# Fitting a nanobody to an HPr domain-containing protein

This site on an HPr domain-containing protein mixes oily side chains with polar and positively charged ones. A binder has to shield the former from water without leaving the latter buried and unpaired.

Target: MVSYKIMLNTINDVKNFVNIVSKYEFEVDLTSGRYVIDAKSIMGIFSLDLSKPIRLDAQCDANSKFIEEIKPFIVE

Starting nanobody: EVQLVESGGGLVQPGGSLTLSCAASGSVSSINSTAWYRQAPGKKRELVAGINKAGLTLYMDSVKGRFTISRDNAKNSVYLQMNSLRAEDTAVYYCAAYEFRPGPHGYFKDYWGQGTLVTVSS

Predicted starting complex, target first:
Amino acid sequence: MVSYKIMLNTINDVKNFVNIVSKYEFEVDLTSGRYVIDAKSIMGIFSLDLSKPIRLDAQCDANSKFIEEIKPFIVE
Amino acid sequence: EVQLVESGGGLVQPGGSLTLSCAASGSVSSINSTAWYRQAPGKKRELVAGINKAGLTLYMDSVKGRFTISRDNAKNSVYLQMNSLRAEDTAVYYCAAYEFRPGPHGYFKDYWGQGTLVTVSS
């Protein structure tokens, strides 16, 4: 399992992020405050407070190509 | 529980306009976002537009600039203004509302209306 903080600043960021996540079969969870949602759900993500960083937890190896694809959204 | 009732569907000529309404009742304060979906015959249901708690909107590319989603919190209602309608917009339009559920792996619960038919034809 790998964990990151991400930022989705625009609606296009949300669309692009969901497209990336949906290519993979492993689970990706996003946490904002006390809410945890499935990162493959565009309406779930859209329902979060996007003005704040979101915690991402992915059930994948640290060598996964997924991590390189989401780098544009990772903060810090 | 949340109940959703759509209205405003009908027959319209290409280039015409319709306004769809989605009235929510029940535990409406728990709704985090509302969306319109549509399903044409023989096709999968697809997201058309959404509006979240903060008022941010999202549109599928083919309707961007033609459709407008809006919300009236006093009436617990969400609207879809559809302009410059085309034959390919013909579908049953569904209103959906989303509530977050707490838990170790929390998720949202969705609520759906019965749908309203929009037919765009000469």

All structures and outcomes here are computed, not measured. Residues are numbered sequentially along each chain, not by an antibody scheme. Each trial mutates the working design, meaning the best nanobody so far, and is compared with it.

## S33H

Binder S33, in the first binding loop (CDR1), nestles against target S47 and hydrogen-bonds to it. Does the nanobody bind better with S33H?

Result: No, it is predicted to bind worse. No reliable bound arrangement emerges, perhaps because the ring needs more room than serine.

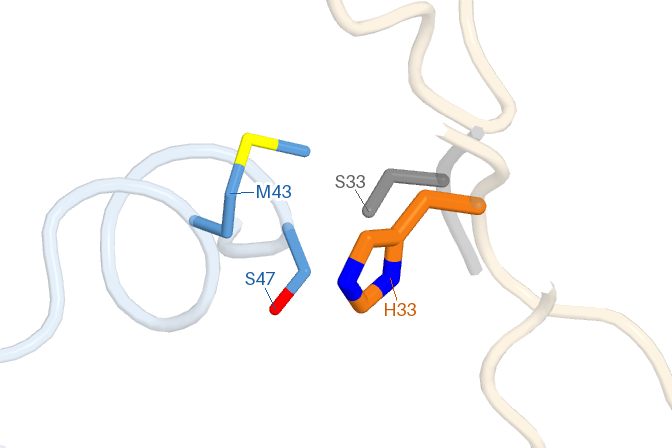
S33H near target M43 and S47, with the old side chain gray, the new one orange and target residues blue. Each close-up shows one of several predicted models, with close polar atoms joined by dashes; some don't hold up in repeat predictions, and the text doesn't count them.

## N32D and S33Y

In CDR1, N32 grazes target S47, the hydrogen-bond partner of binder S33. Do N32D and S33Y make the nanobody stickier?

Result: No, it is modelled as less sticky, and its placement is uncertain. Tyrosine's bulk or aspartate's charge could be responsible.

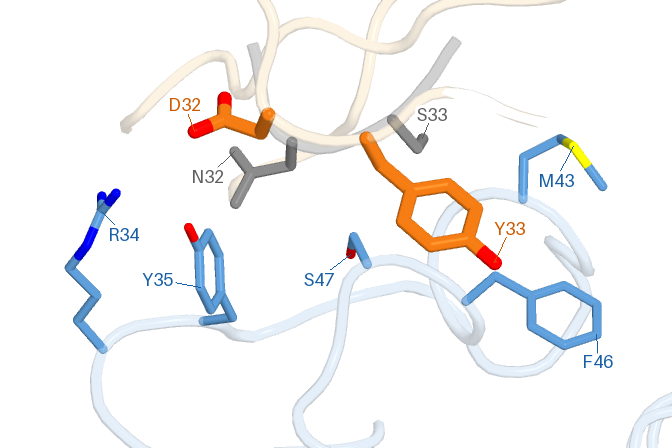
N32D and S33Y near target Y35, F46 and S47.

## N52M and H105Y

N52 in CDR2 rests on target F46 and hydrogen-bonds to its backbone, while H105 in CDR3 hydrogen-bonds to target D29. Is the N52M/H105Y variant worth synthesizing for tighter binding?

Result: No, weaker binding is expected. Its contacts are unresolved, though either mutation could sacrifice a hydrogen bond.

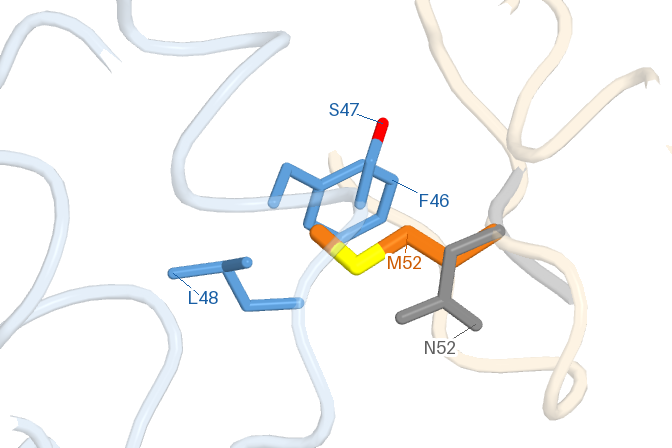
N52M overlaid on the working design's pose, near target F46, S47 and L48.

## G50V

G50 in CDR2 lies just within reach of target F46. Does G50V improve binding?

Result: No, computed binding is worse, with no dependable docking. Glycine may occupy a space too tight for branched valine.

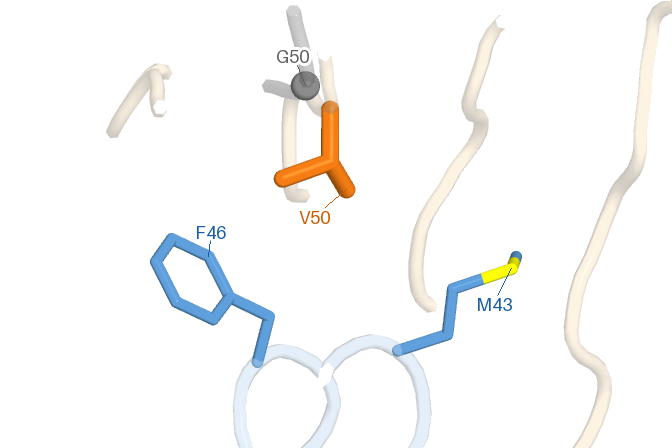
G50V near target M43 and F46.

## S33E

Binder S33 meets target S47 with a small, neutral hydroxyl. Does S33E make a stickier binder?

Result: No, a less sticky one is predicted. The complex is poorly defined, but a longer, charged side chain may be hard to bury here.

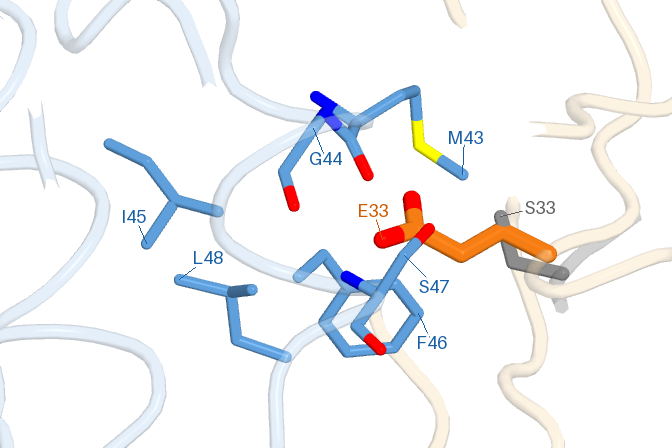
S33E overlaid on the working design's pose, near target M43, F46 and S47.

## D110E

D110 in CDR3 has no consistent contact with the target. Is D110E worth making for tighter binding?

Result: Probably not; predicted binding is about unchanged. E110 keeps the charge and likewise finds no steady partner. Elsewhere, binder K64 approaches target K15, also positive. D110 stays.

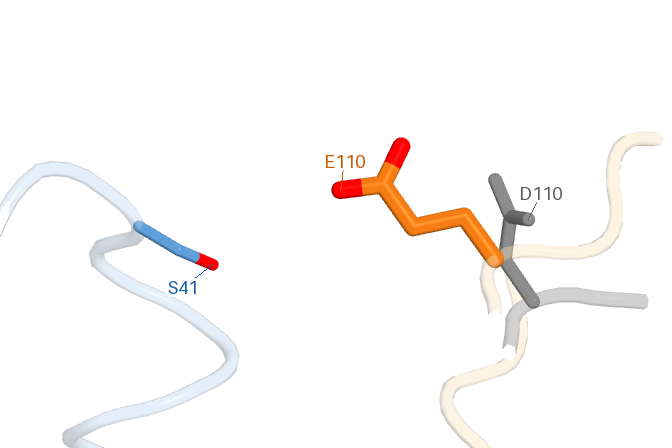
D110E with target S41.

## S33R

Binder S33 sits directly against target S47. Does the nanobody bind better with S33R?

Result: No, it is predicted to bind far worse, with no credible fit. Since both charges fare poorly here, size is the likelier obstacle.

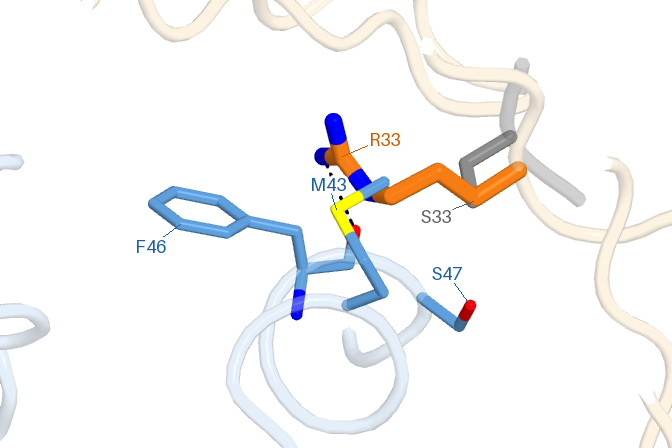
S33R near target M43, F46 and S47.

## N52Y

Binder N52 hydrogen-bonds to the backbone of target F46. Does N52Y alone add stickiness?

Result: No, modelled stickiness falls, and the binding geometry is unclear. Tyrosine, like methionine, probably cannot replace the short amide's bond.

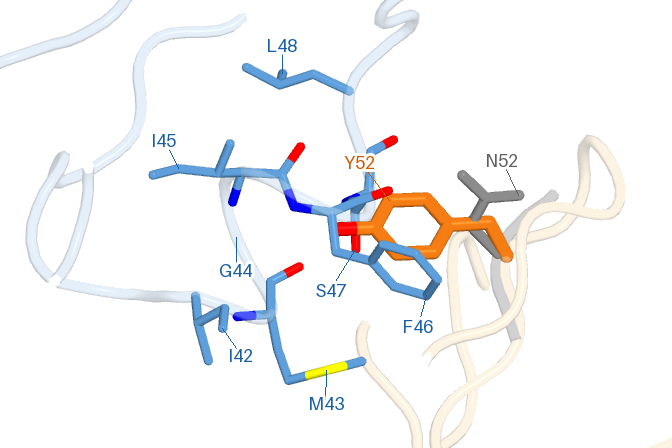
N52Y overlaid on the working design's pose, near target M43, F46 and S47.

## Y98F

Y98 in CDR3 leans on target M43. Is Y98F worth synthesizing for a tighter hold?

Result: Yes, likely worth it: predicted binding improves, and Y98F joins the working design. F98 still lies against target M43, so the contacts do not explain the gain. Losing the hydroxyl may spare the cost of burying a polar group.

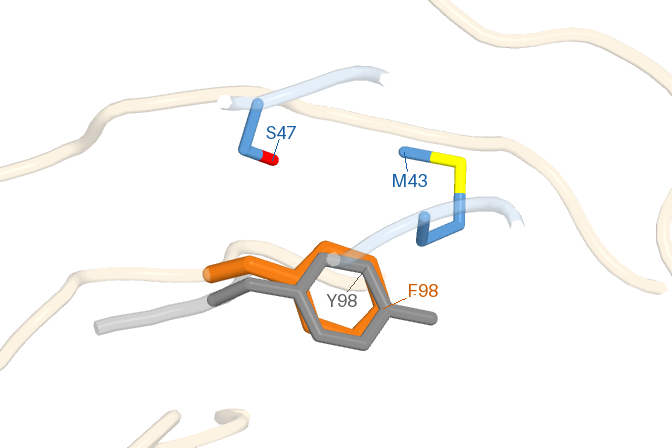
Y98F near target M43 and S47.

## L58W and Y59W

In CDR2, L58 fits among target I11, K15, I42 and F46, and binder Y59's backbone hydrogen-bonds to target K15. Is binding better with L58W and Y59W?

Result: No, it is computed to be far worse, with no trustworthy placement. Tryptophan may overfill leucine's space, but neither mutation is tested alone.

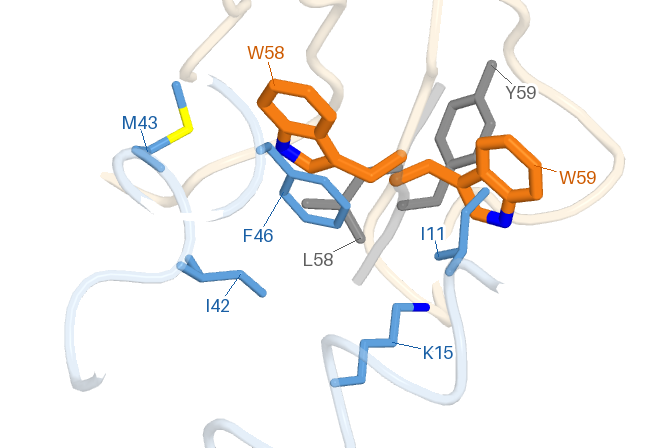
L58W and Y59W near target I11, K15, I42 and F46.

## F98I and F100Q

In CDR3, F98 touches target M43, while F100 covers target Y35, I37, S47 and L48. Do F98I and F100Q make the nanobody stickier?

Result: No, it is expected to be less sticky. I98 retains target M43, but Q100 loses target I37 and L48. Binder F108 also leaves target M43, and binder K64 nears the like-charged target K15. Reduced nonpolar contact is a plausible cause, with each mutation's share unknown.

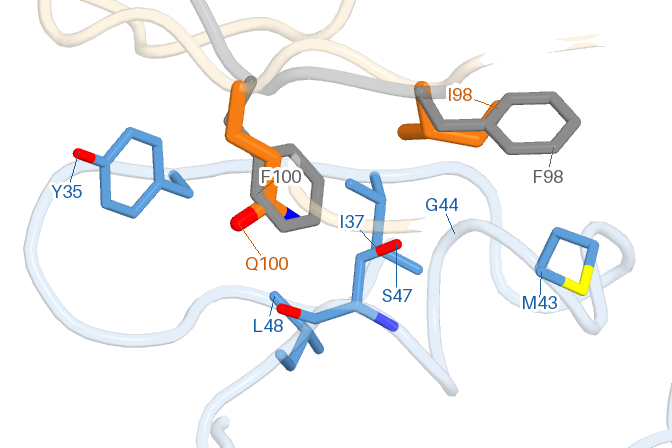
F98I and F100Q near target Y35, I37, M43 and L48.

## L56E

L56 in CDR2 contacts target I11 and F46. Is L56E worth making to tighten binding?

Result: Probably not; computed binding looks similar, so L56 stays. E56 keeps target F46 but loses I11, suggesting an edge position where the charge can remain in water.

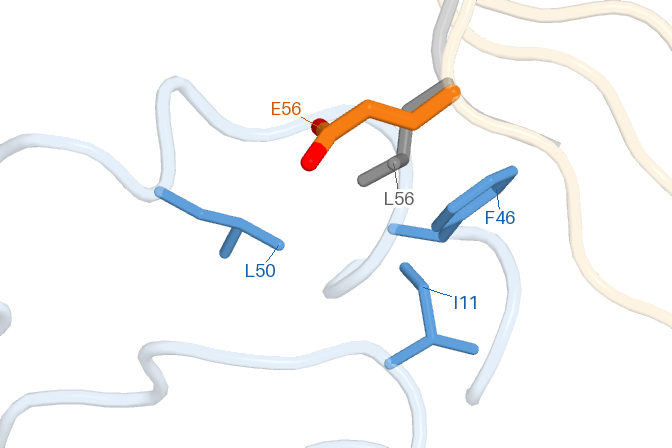
L56E near target I11, F46 and L50.

## G50V with F98 in place

Binder G50 still only brushes target F46. Does G50V improve binding now that the working design carries Y98F?

Result: No, predicted binding is far worse. The bound position is again uncertain, and crowding remains a likely explanation.

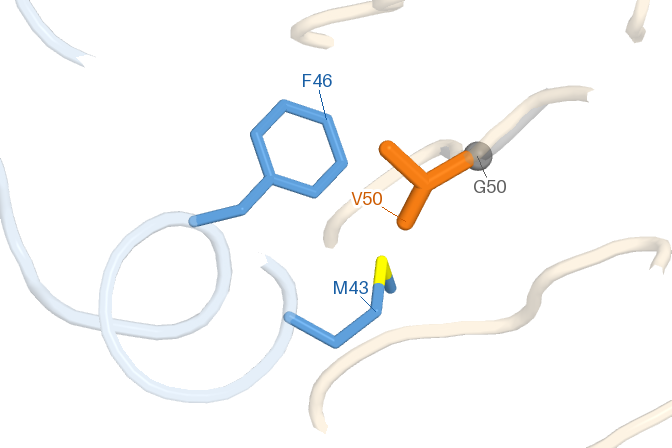
G50V overlaid on the working design's pose, near target M43 and F46.

## T57L and F100L

T57 in CDR2 skims target I11 and F46, while binder F100 spans target Y35, I37, S47 and L48. Do T57L and F100L make a stickier binder?

Result: Yes, far stickier in the prediction, and both enter the working design. L57 remains a glancing contact, and L100 gives up only target I37. Binder N32, S33 and P102 now press on target S47, F46 and R34, respectively, while binder F108 loses target M43 and S47. A smaller but still oily residue at 100 may let the loops settle closer, although neither mutation can be credited separately.

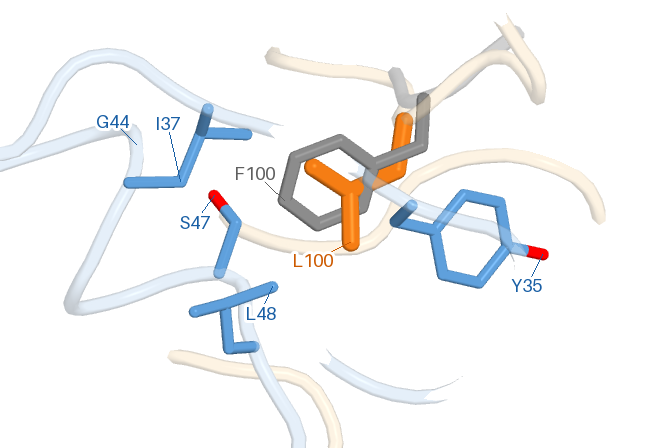
F100L near target Y35, I37, S47 and L48.

## S33A

Binder S33 now touches target F46 and S47, still hydrogen-bonding to the latter. Is S33A worth synthesizing for tighter binding?

Result: Probably not; modelled binding is about the same, and S33 stays. A33 touches both residues without the hydrogen bond, suggesting that smallness matters more than the hydroxyl.

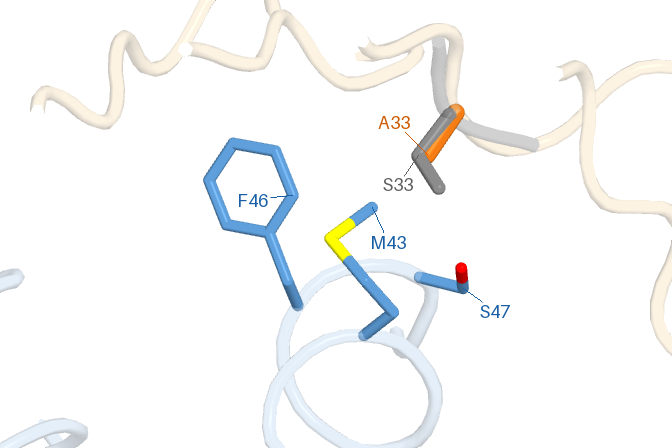
S33A near target M43, F46 and S47.

## F108L

F108 in CDR3 rests on target G44. Does the nanobody bind better with F108L?

Result: Yes, better binding is predicted, and F108L is kept. L108 reaches target M43 as well as G44, although binder G106 loses a backbone hydrogen bond to target V36. Leucine may follow this helix surface better than a flat ring.

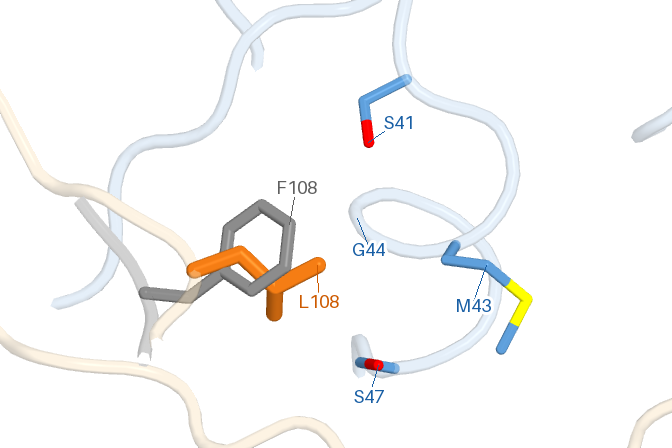
F108L near target S41, M43, G44 and S47.

## Which design comes out best?

The nanobody carrying T57L, Y98F, F100L and F108L is predicted to bind far better than the start, with a confidently modelled interface.

Final nanobody: EVQLVESGGGLVQPGGSLTLSCAASGSVSSINSTAWYRQAPGKKRELVAGINKAGLLLYMDSVKGRFTISRDNAKNSVYLQMNSLRAEDTAVYYCAAFELRPGPHGYLKDYWGQGTLVTVSS

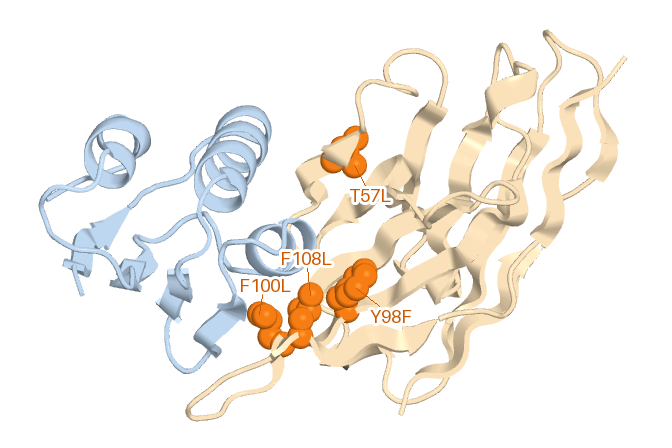
The final complex, with the target pale blue, the binder pale orange and the mutated side chains as orange spheres.

## What does this target want from a binder?

The predictions favor well-fitted nonpolar side chains around target M43, F46 and L48. Binder A35, L47, F98 and L108 surround target M43, with phenylalanine preferred to tyrosine at 98 and leucine to phenylalanine at 108. Binder L58 covers target I11, I42 and F46. Binder L100, favored together with L57, meets target Y35, S47 and L48.

They also favor serine or alanine at binder position 33, glycine at 50, and asparagine at 52 for its hydrogen bond to the target's backbone. Positions 56 and 110 tolerate glutamate without predicted gain. The predictions argue against extra bulk at 33, 50 and 52, paired tryptophans at 58 and 59, and isoleucine at 98 combined with glutamine at 100.